Engineer: Which surface does this minibinder cover? Its target is a PadR family transcriptional regulator from the DPANN group, possibly a single domain of it.

The target sequence is: MENKKQNSRSRGRPEYSIIRERITDILYFNGPTHGYNIYKIYRELFGKVTARVIYYHLKKGLSKGIFKIAKIEKQKGEFSWGTEAEHIYYELTERATPAADPKIRNYIENIKQKKLESKEK

The starting binder, 90 residues long, is: GKEKFGKKLLKEFRKRLQRFLEKNLQLLKLTYEEFFGLIMDIVYNKYLKIIDEYLEFESEEEEYEFKMEFMKKVEEIMKEVFEEAKRENQ

Analyst: It covers a mostly helical face of the target, where the tyrosines Y36, Y55 and Y56 lie among the positively charged R43, R52, K59 and K60, and it reaches a strand carrying I88. The binder lays its third and fourth helices across this face. All the structures and binding effects here are computer predictions, not measurements.

Engineer: The first trial is Y64E, in the binder's fourth helix. What happens?

Analyst: The modelled interaction gets weaker. Binder Y64 rests against target Y56, and with glutamate there the binder cannot be placed reliably. Trading an aromatic ring for a short, charged side chain probably removes useful packing. The starting design stays.

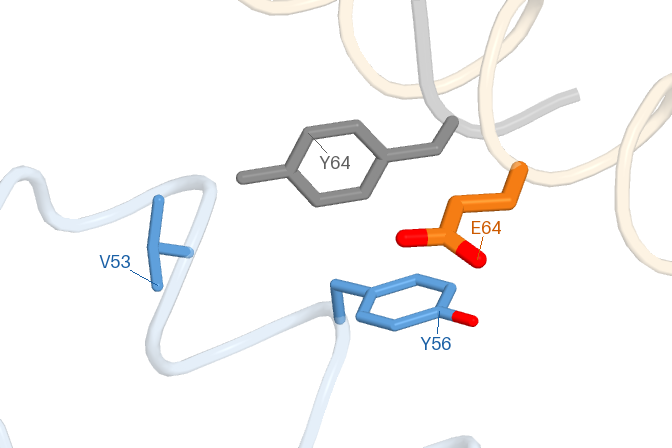
Binder mutation Y64E, with the old side chain in gray, the new one in orange and target V53 and Y56 in blue. In every panel, a dashed line is a polar contact in that particular model; the discussion ignores those that don't recur across predictions.

Engineer: What about I42S+Y44F, both in the third helix?

Analyst: Together they strengthen the modelled interaction. Binder I42 only grazes target F79, whereas S42 hydrogen-bonds to the backbone of target E86. Binder F44 keeps the tyrosine's contacts with target R52 and Y55 and adds A51, while binder E75 gains a hydrogen bond to the backbone of target R52. Either mutation could be responsible, and both are carried forward in the best design so far.

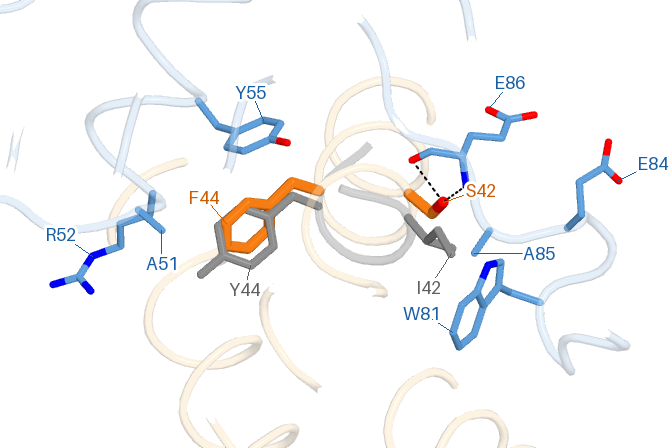
Binder mutations I42S+Y44F, with target A51, R52, Y55 and E86.

Engineer: How does Y64E+M71F, in the fourth helix, fare on that design?

Analyst: The modelled interaction weakens, so neither is kept. Binder Y64 lies against target P14 and Y56, but E64 hardly reaches Y56. Binder F71 meets target R52 just as the methionine does. The lost ring at position 64 is the likelier cause, although this trial does not separate the mutations.

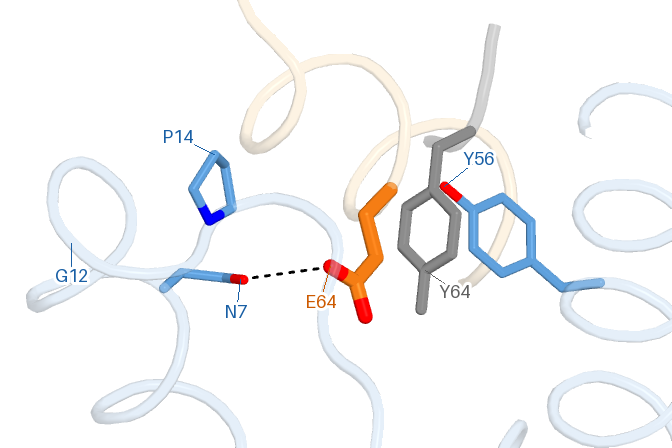
Binder mutation Y64E, with target N7, G12, P14 and Y56.

Engineer: D41N, in the third helix, swaps an acid for its amide. What does that do?

Analyst: It makes the modelled interaction much weaker and is dropped. Binder D41 hydrogen-bonds to target Y55 and sits against H87, while N41 only brushes target G35, Y55, I88 and Y90. Other contacts go too, including the salt bridge from binder E63 to target K60. Since the side chains are nearly the same size, the site seems to need aspartate's charge or its ability to accept hydrogen bonds.

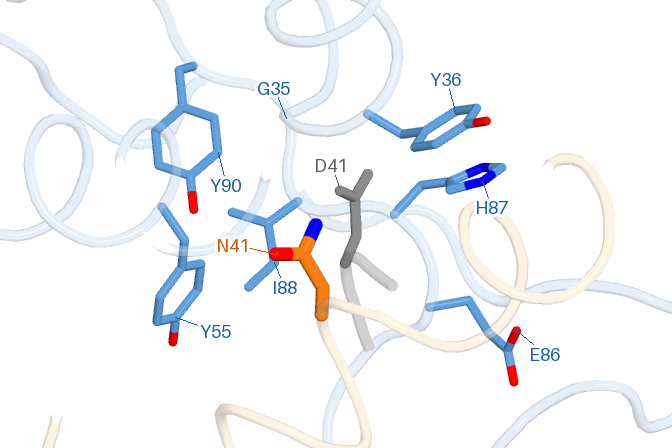
Binder mutation D41N, with target G35, Y55, H87, I88 and Y90.

Engineer: And asparagine in the fourth helix, Y64N?

Analyst: The modelled interaction is much weaker, so tyrosine stays. Binder N64 still touches target Y56 and even hydrogen-bonds to it, but the contact with target P14 goes and the binder shifts. A salt bridge also forms between binder E60 and target K60. These polar contacts apparently cannot replace a broad aromatic surface.

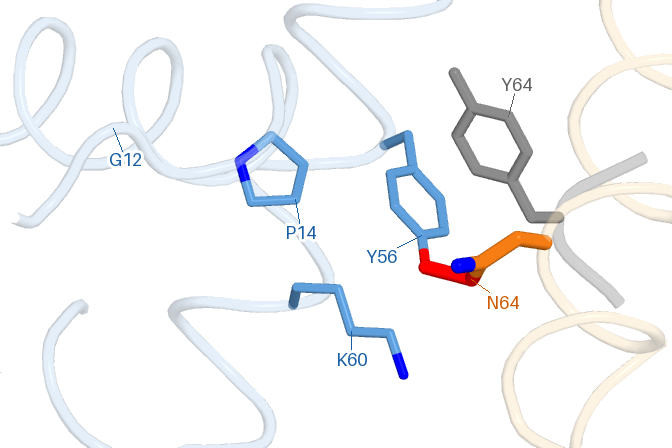
Binder mutation Y64N, with target P14, Y56 and K60.

Engineer: What comes of N45Y, in the third helix?

Analyst: A much stronger modelled interaction. Binder N45 hydrogen-bonds to target K59 and touches I88. Tyrosine gives up that bond and lies against target L62, I69 and I88, a hydrophobic patch that a large ring probably covers better than a small amide can. The binder also shifts, with its D41 gaining a hydrogen bond to target H34 and its D52 a salt bridge to target K59. N45Y joins the best design so far.

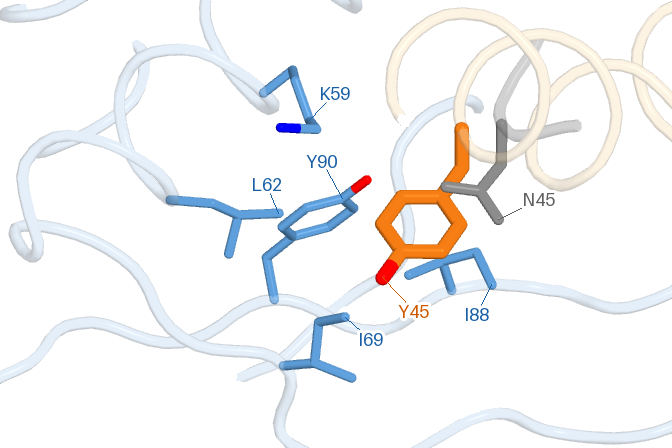
Binder mutation N45Y, with target K59, L62, I69 and I88.

Engineer: How about D41Q+M71E, which changes the third and fourth helices together?

Analyst: The modelled interaction gets much weaker, and the pair is discarded. Binder D41 hydrogen-bonds to target H34 and Y55 and to the backbone of G35, Y36 and I88, while binder M71 rests on target R52 and Y56. The variant has no dependable placement, so its contacts are unknown. Glutamine may disrupt that network, and glutamate may spoil the packing, but their effects cannot be separated.

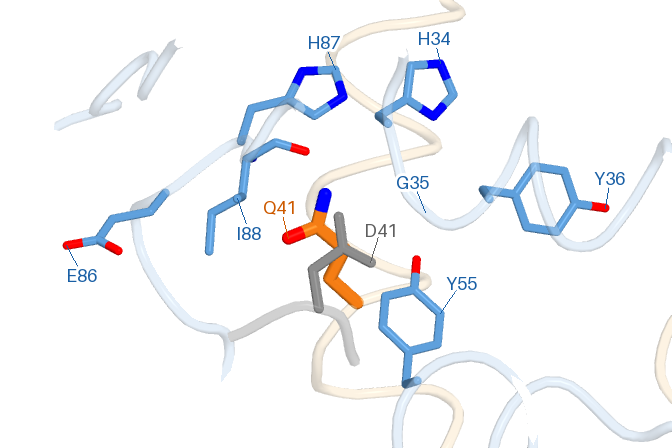
Binder mutation D41Q, with target H34, G35, Y36, Y55 and I88.

Engineer: What does M71F do by itself?

Analyst: It leaves the modelled interaction about the same and is not kept. Binder F71 retains the methionine's contact with target R52 but loses Y56, with small packing gains and a loss elsewhere. This tolerance supports Y64E as the cause of the Y64E+M71F result, though the surrounding design now differs.

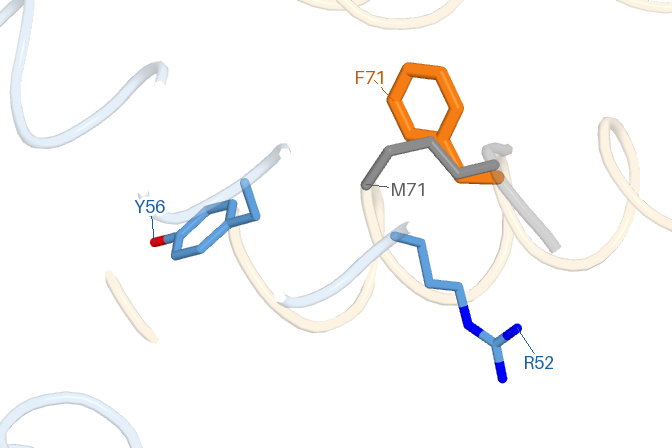
Binder mutation M71F, with target R52 and Y56.

Engineer: And S42Y, in the third helix?

Analyst: The modelled interaction is essentially unchanged, so serine stays. In the best design so far, binder S42 only skims target E86. Tyrosine hydrogen-bonds to target T83 and leans on T83 and E84, both in a loop. The contacts do not explain why this brings no predicted gain.

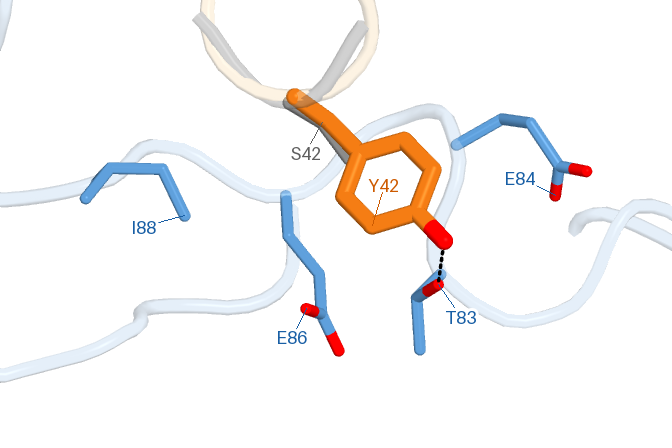
Binder mutation S42Y, with target T83, E84 and E86.

Engineer: What happens with L27F+D41W, in the second and third helices?

Analyst: The modelled interaction weakens greatly, and neither is retained. Binder position 27 moves from target F79 to W81. Binder W41 contacts target G35, I54, Y55 and L58 and hydrogen-bonds to Y90, but the aspartate's network is gone. The binder shifts, and its Y45 loses target L62 and I69. Tryptophan's bulk plausibly displaces the helix, though this pair alone cannot show that.

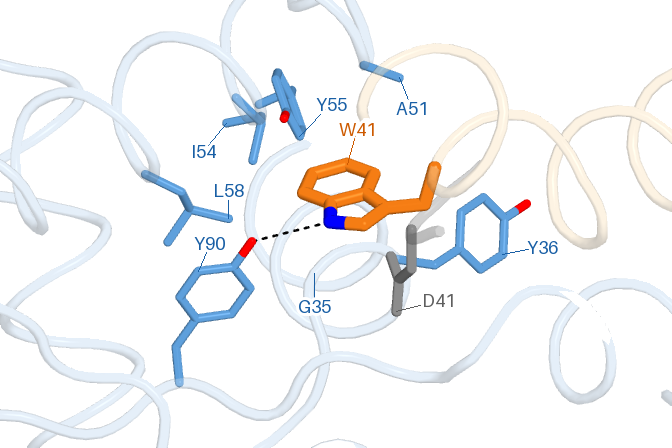
Binder mutation D41W, with target G35, I54, Y55, L58 and Y90.

Engineer: How does V43I, in the third helix, compare?

Analyst: The modelled interaction holds steady. Neither valine nor isoleucine has a lasting contact with the target here, which probably explains the tolerance. Binder K46 gains a hydrogen bond to target T83 without evident benefit, and valine remains.

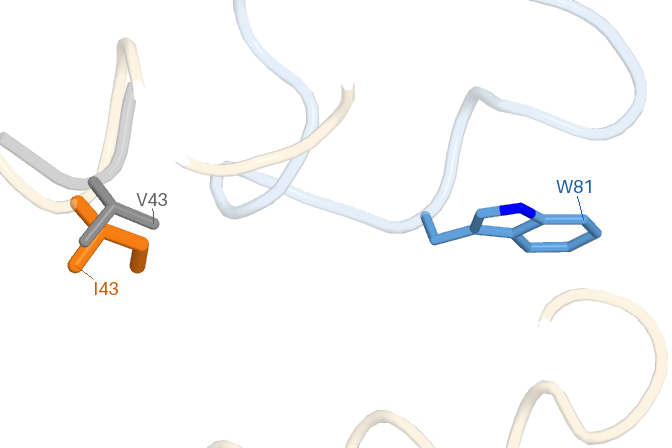
Binder mutation V43I, with target W81.

Engineer: What about E63N, in the fourth helix?

Analyst: That gives a much weaker modelled interaction, so glutamate stays. Binder E63 forms a salt bridge with target K60, whereas the neutral N63 finds no consistent partner. The binder shifts, picking up contacts with target E78 and S80 while its D41 loses the hydrogen bond to target H34. The charge pair may help hold the whole binder in register.

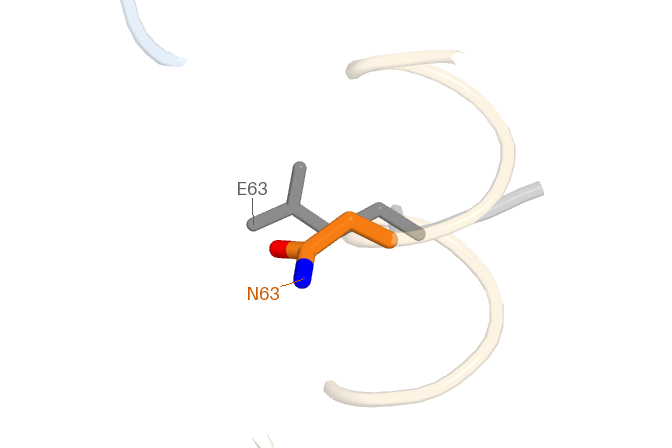
Binder mutation E63N, with the old binder laid onto the new pose and no target residue near enough to draw.

Engineer: And L27F on its own?

Analyst: There is no appreciable change in the modelled interaction, and leucine is retained. Binder L27 touches target F79, while F27 has no persistent target contact, so that packing looks dispensable. This also points to D41W as the damaging part of L27F+D41W.

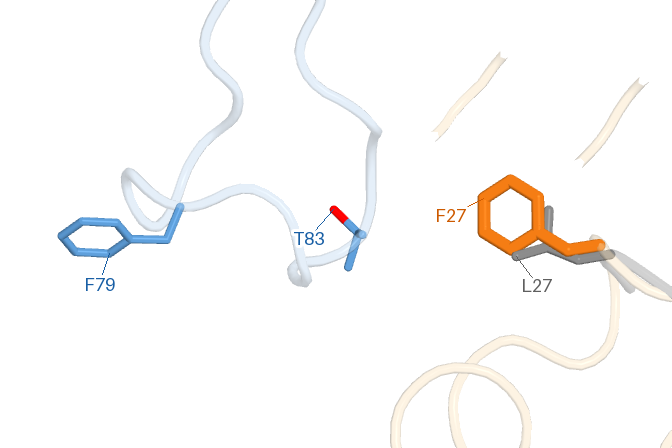
Binder mutation L27F, with target F79 and T83.

Engineer: Y64F removes a hydroxyl in the fourth helix. What follows?

Analyst: The modelled interaction stays about level, so the mutation is not adopted. Binder F64 keeps the tyrosine's contact with target Y56 and adds Y16. Taken with the glutamate and asparagine variants, this suggests that the ring matters here and the hydroxyl adds little.

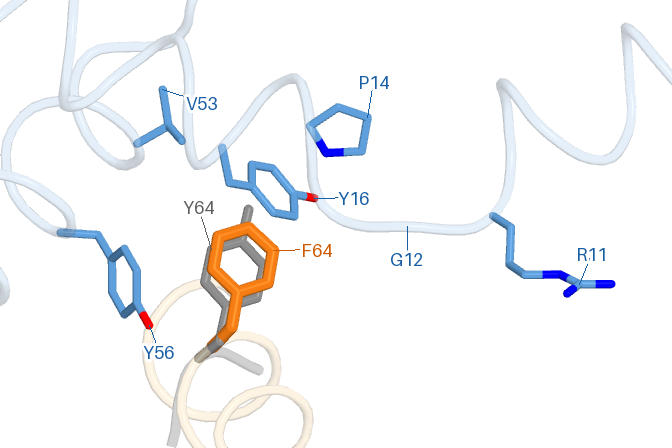
Binder mutation Y64F, with target P14, Y16, V53 and Y56.

Engineer: What is the effect of N24M, in a binder loop?

Analyst: The modelled interaction is much the same. Asparagine and methionine both lie against target F79, and binder I39 gains a contact with target E84. A more hydrophobic side chain seems to offer no advantage here, so binder N24 stays.

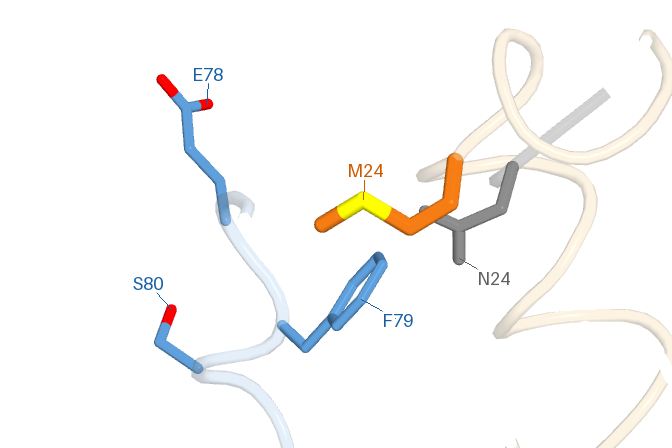
Binder mutation N24M, with target E78, F79 and S80.

Engineer: How does M40F+V43I do, with both in the third helix?

Analyst: It weakens the modelled interaction and is set aside. Binder M40 scarcely meets target Y55, whereas F40 presses against target G35, Y36, A51 and Y55. Binder position 43 still has no stable contact, and binder Y45 loses target L62. Because V43I alone is neutral, M40F is the likely cause. Despite its added contacts, the ring may crowd the site that binder D41 uses.

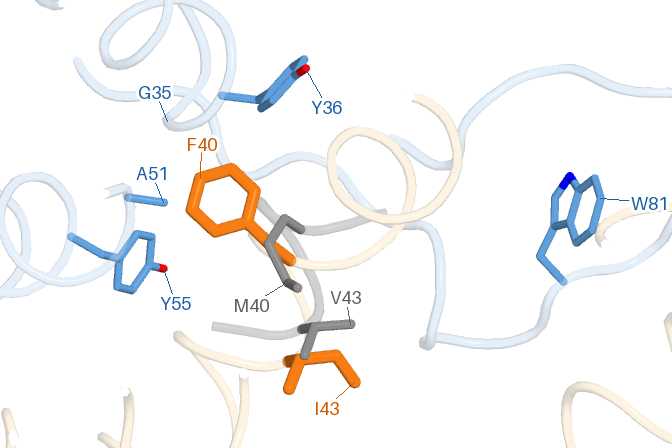
Binder mutations M40F+V43I, with target G35, Y36, A51, Y55 and W81.

Engineer: And E63K, in the fourth helix?

Analyst: The modelled interaction becomes far weaker, and glutamate is kept. Binder E63 pairs with target K60, but the lysine variant settles into no trustworthy position. Lysine would put like charges near each other, though E63N suggests that losing the attraction is already costly.

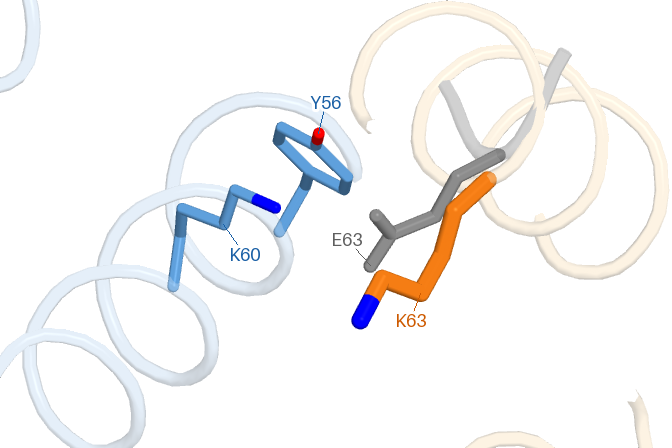
Binder mutation E63K, with the variant laid onto the earlier design's pose beside target Y56 and K60.

Engineer: What does M40A do in the third helix?

Analyst: The modelled interaction gets stronger, making this the best design so far. Where binder M40 only grazes target Y55, A40 sits against it. Binder S42 and E75 regain hydrogen bonds to the backbone of target E86 and R52, respectively, although binder F44 loses its contact with target R52. A small side chain may let the helix settle closer, which also fits the phenylalanine result.

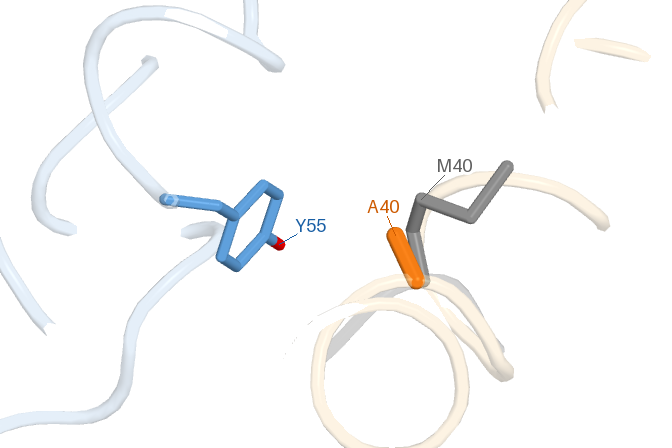
Binder mutation M40A, with target Y55.

Engineer: Which design comes out best overall?

Analyst: The one carrying M40A+I42S+Y44F+N45Y. Its modelled interaction is much stronger than the starting design's, and its interface is predicted with confidence.

Its sequence is: GKEKFGKKLLKEFRKRLQRFLEKNLQLLKLTYEEFFGLIADSVFYKYLKIIDEYLEFESEEEEYEFKMEFMKKVEEIMKEVFEEAKRENQ

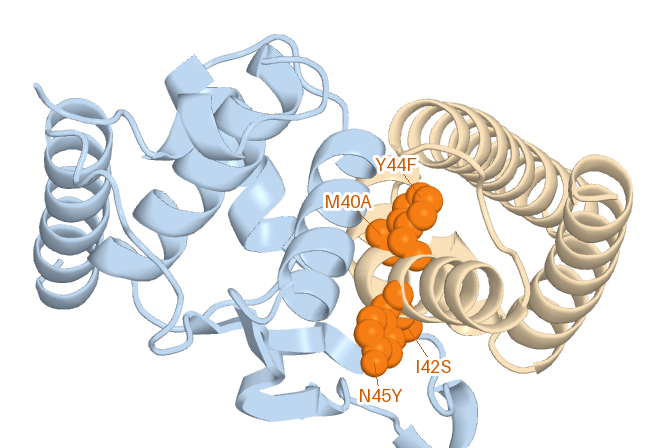
The whole final complex, with the target in pale blue, the binder in pale orange and the side chains of M40A+I42S+Y44F+N45Y as orange spheres.

Engineer: So what does this target want from a binder?

Analyst: On the binder's third helix, the predictions favor aspartate at 41, hydrogen-bonding to target H34, Y55 and nearby backbone. They favor tyrosine at 45 to cover target L62, I69 and I88, and a small residue such as alanine at 40 against target Y55. Binder S42 and F44 are supported as a pair, though position 42 also accepts tyrosine.

On the fourth helix, they favor glutamate at 63 opposite target K60, and an aromatic ring at 64 against target Y56. Binder E33, D52 and E75 also pair with the target's positive charges, but no trial tests them. Binder positions 24, 27, 43 and 71 tolerate the single substitutions tried, without gain.

The predictions argue against replacing binder D41, even with its amide, against removing or reversing the charge at 63, against a short polar or acidic residue at 64, and probably against a bulky ring at 40. Extra contacts alone do not reliably strengthen the modelled interaction, so each side chain's size and chemistry should match the patch it faces.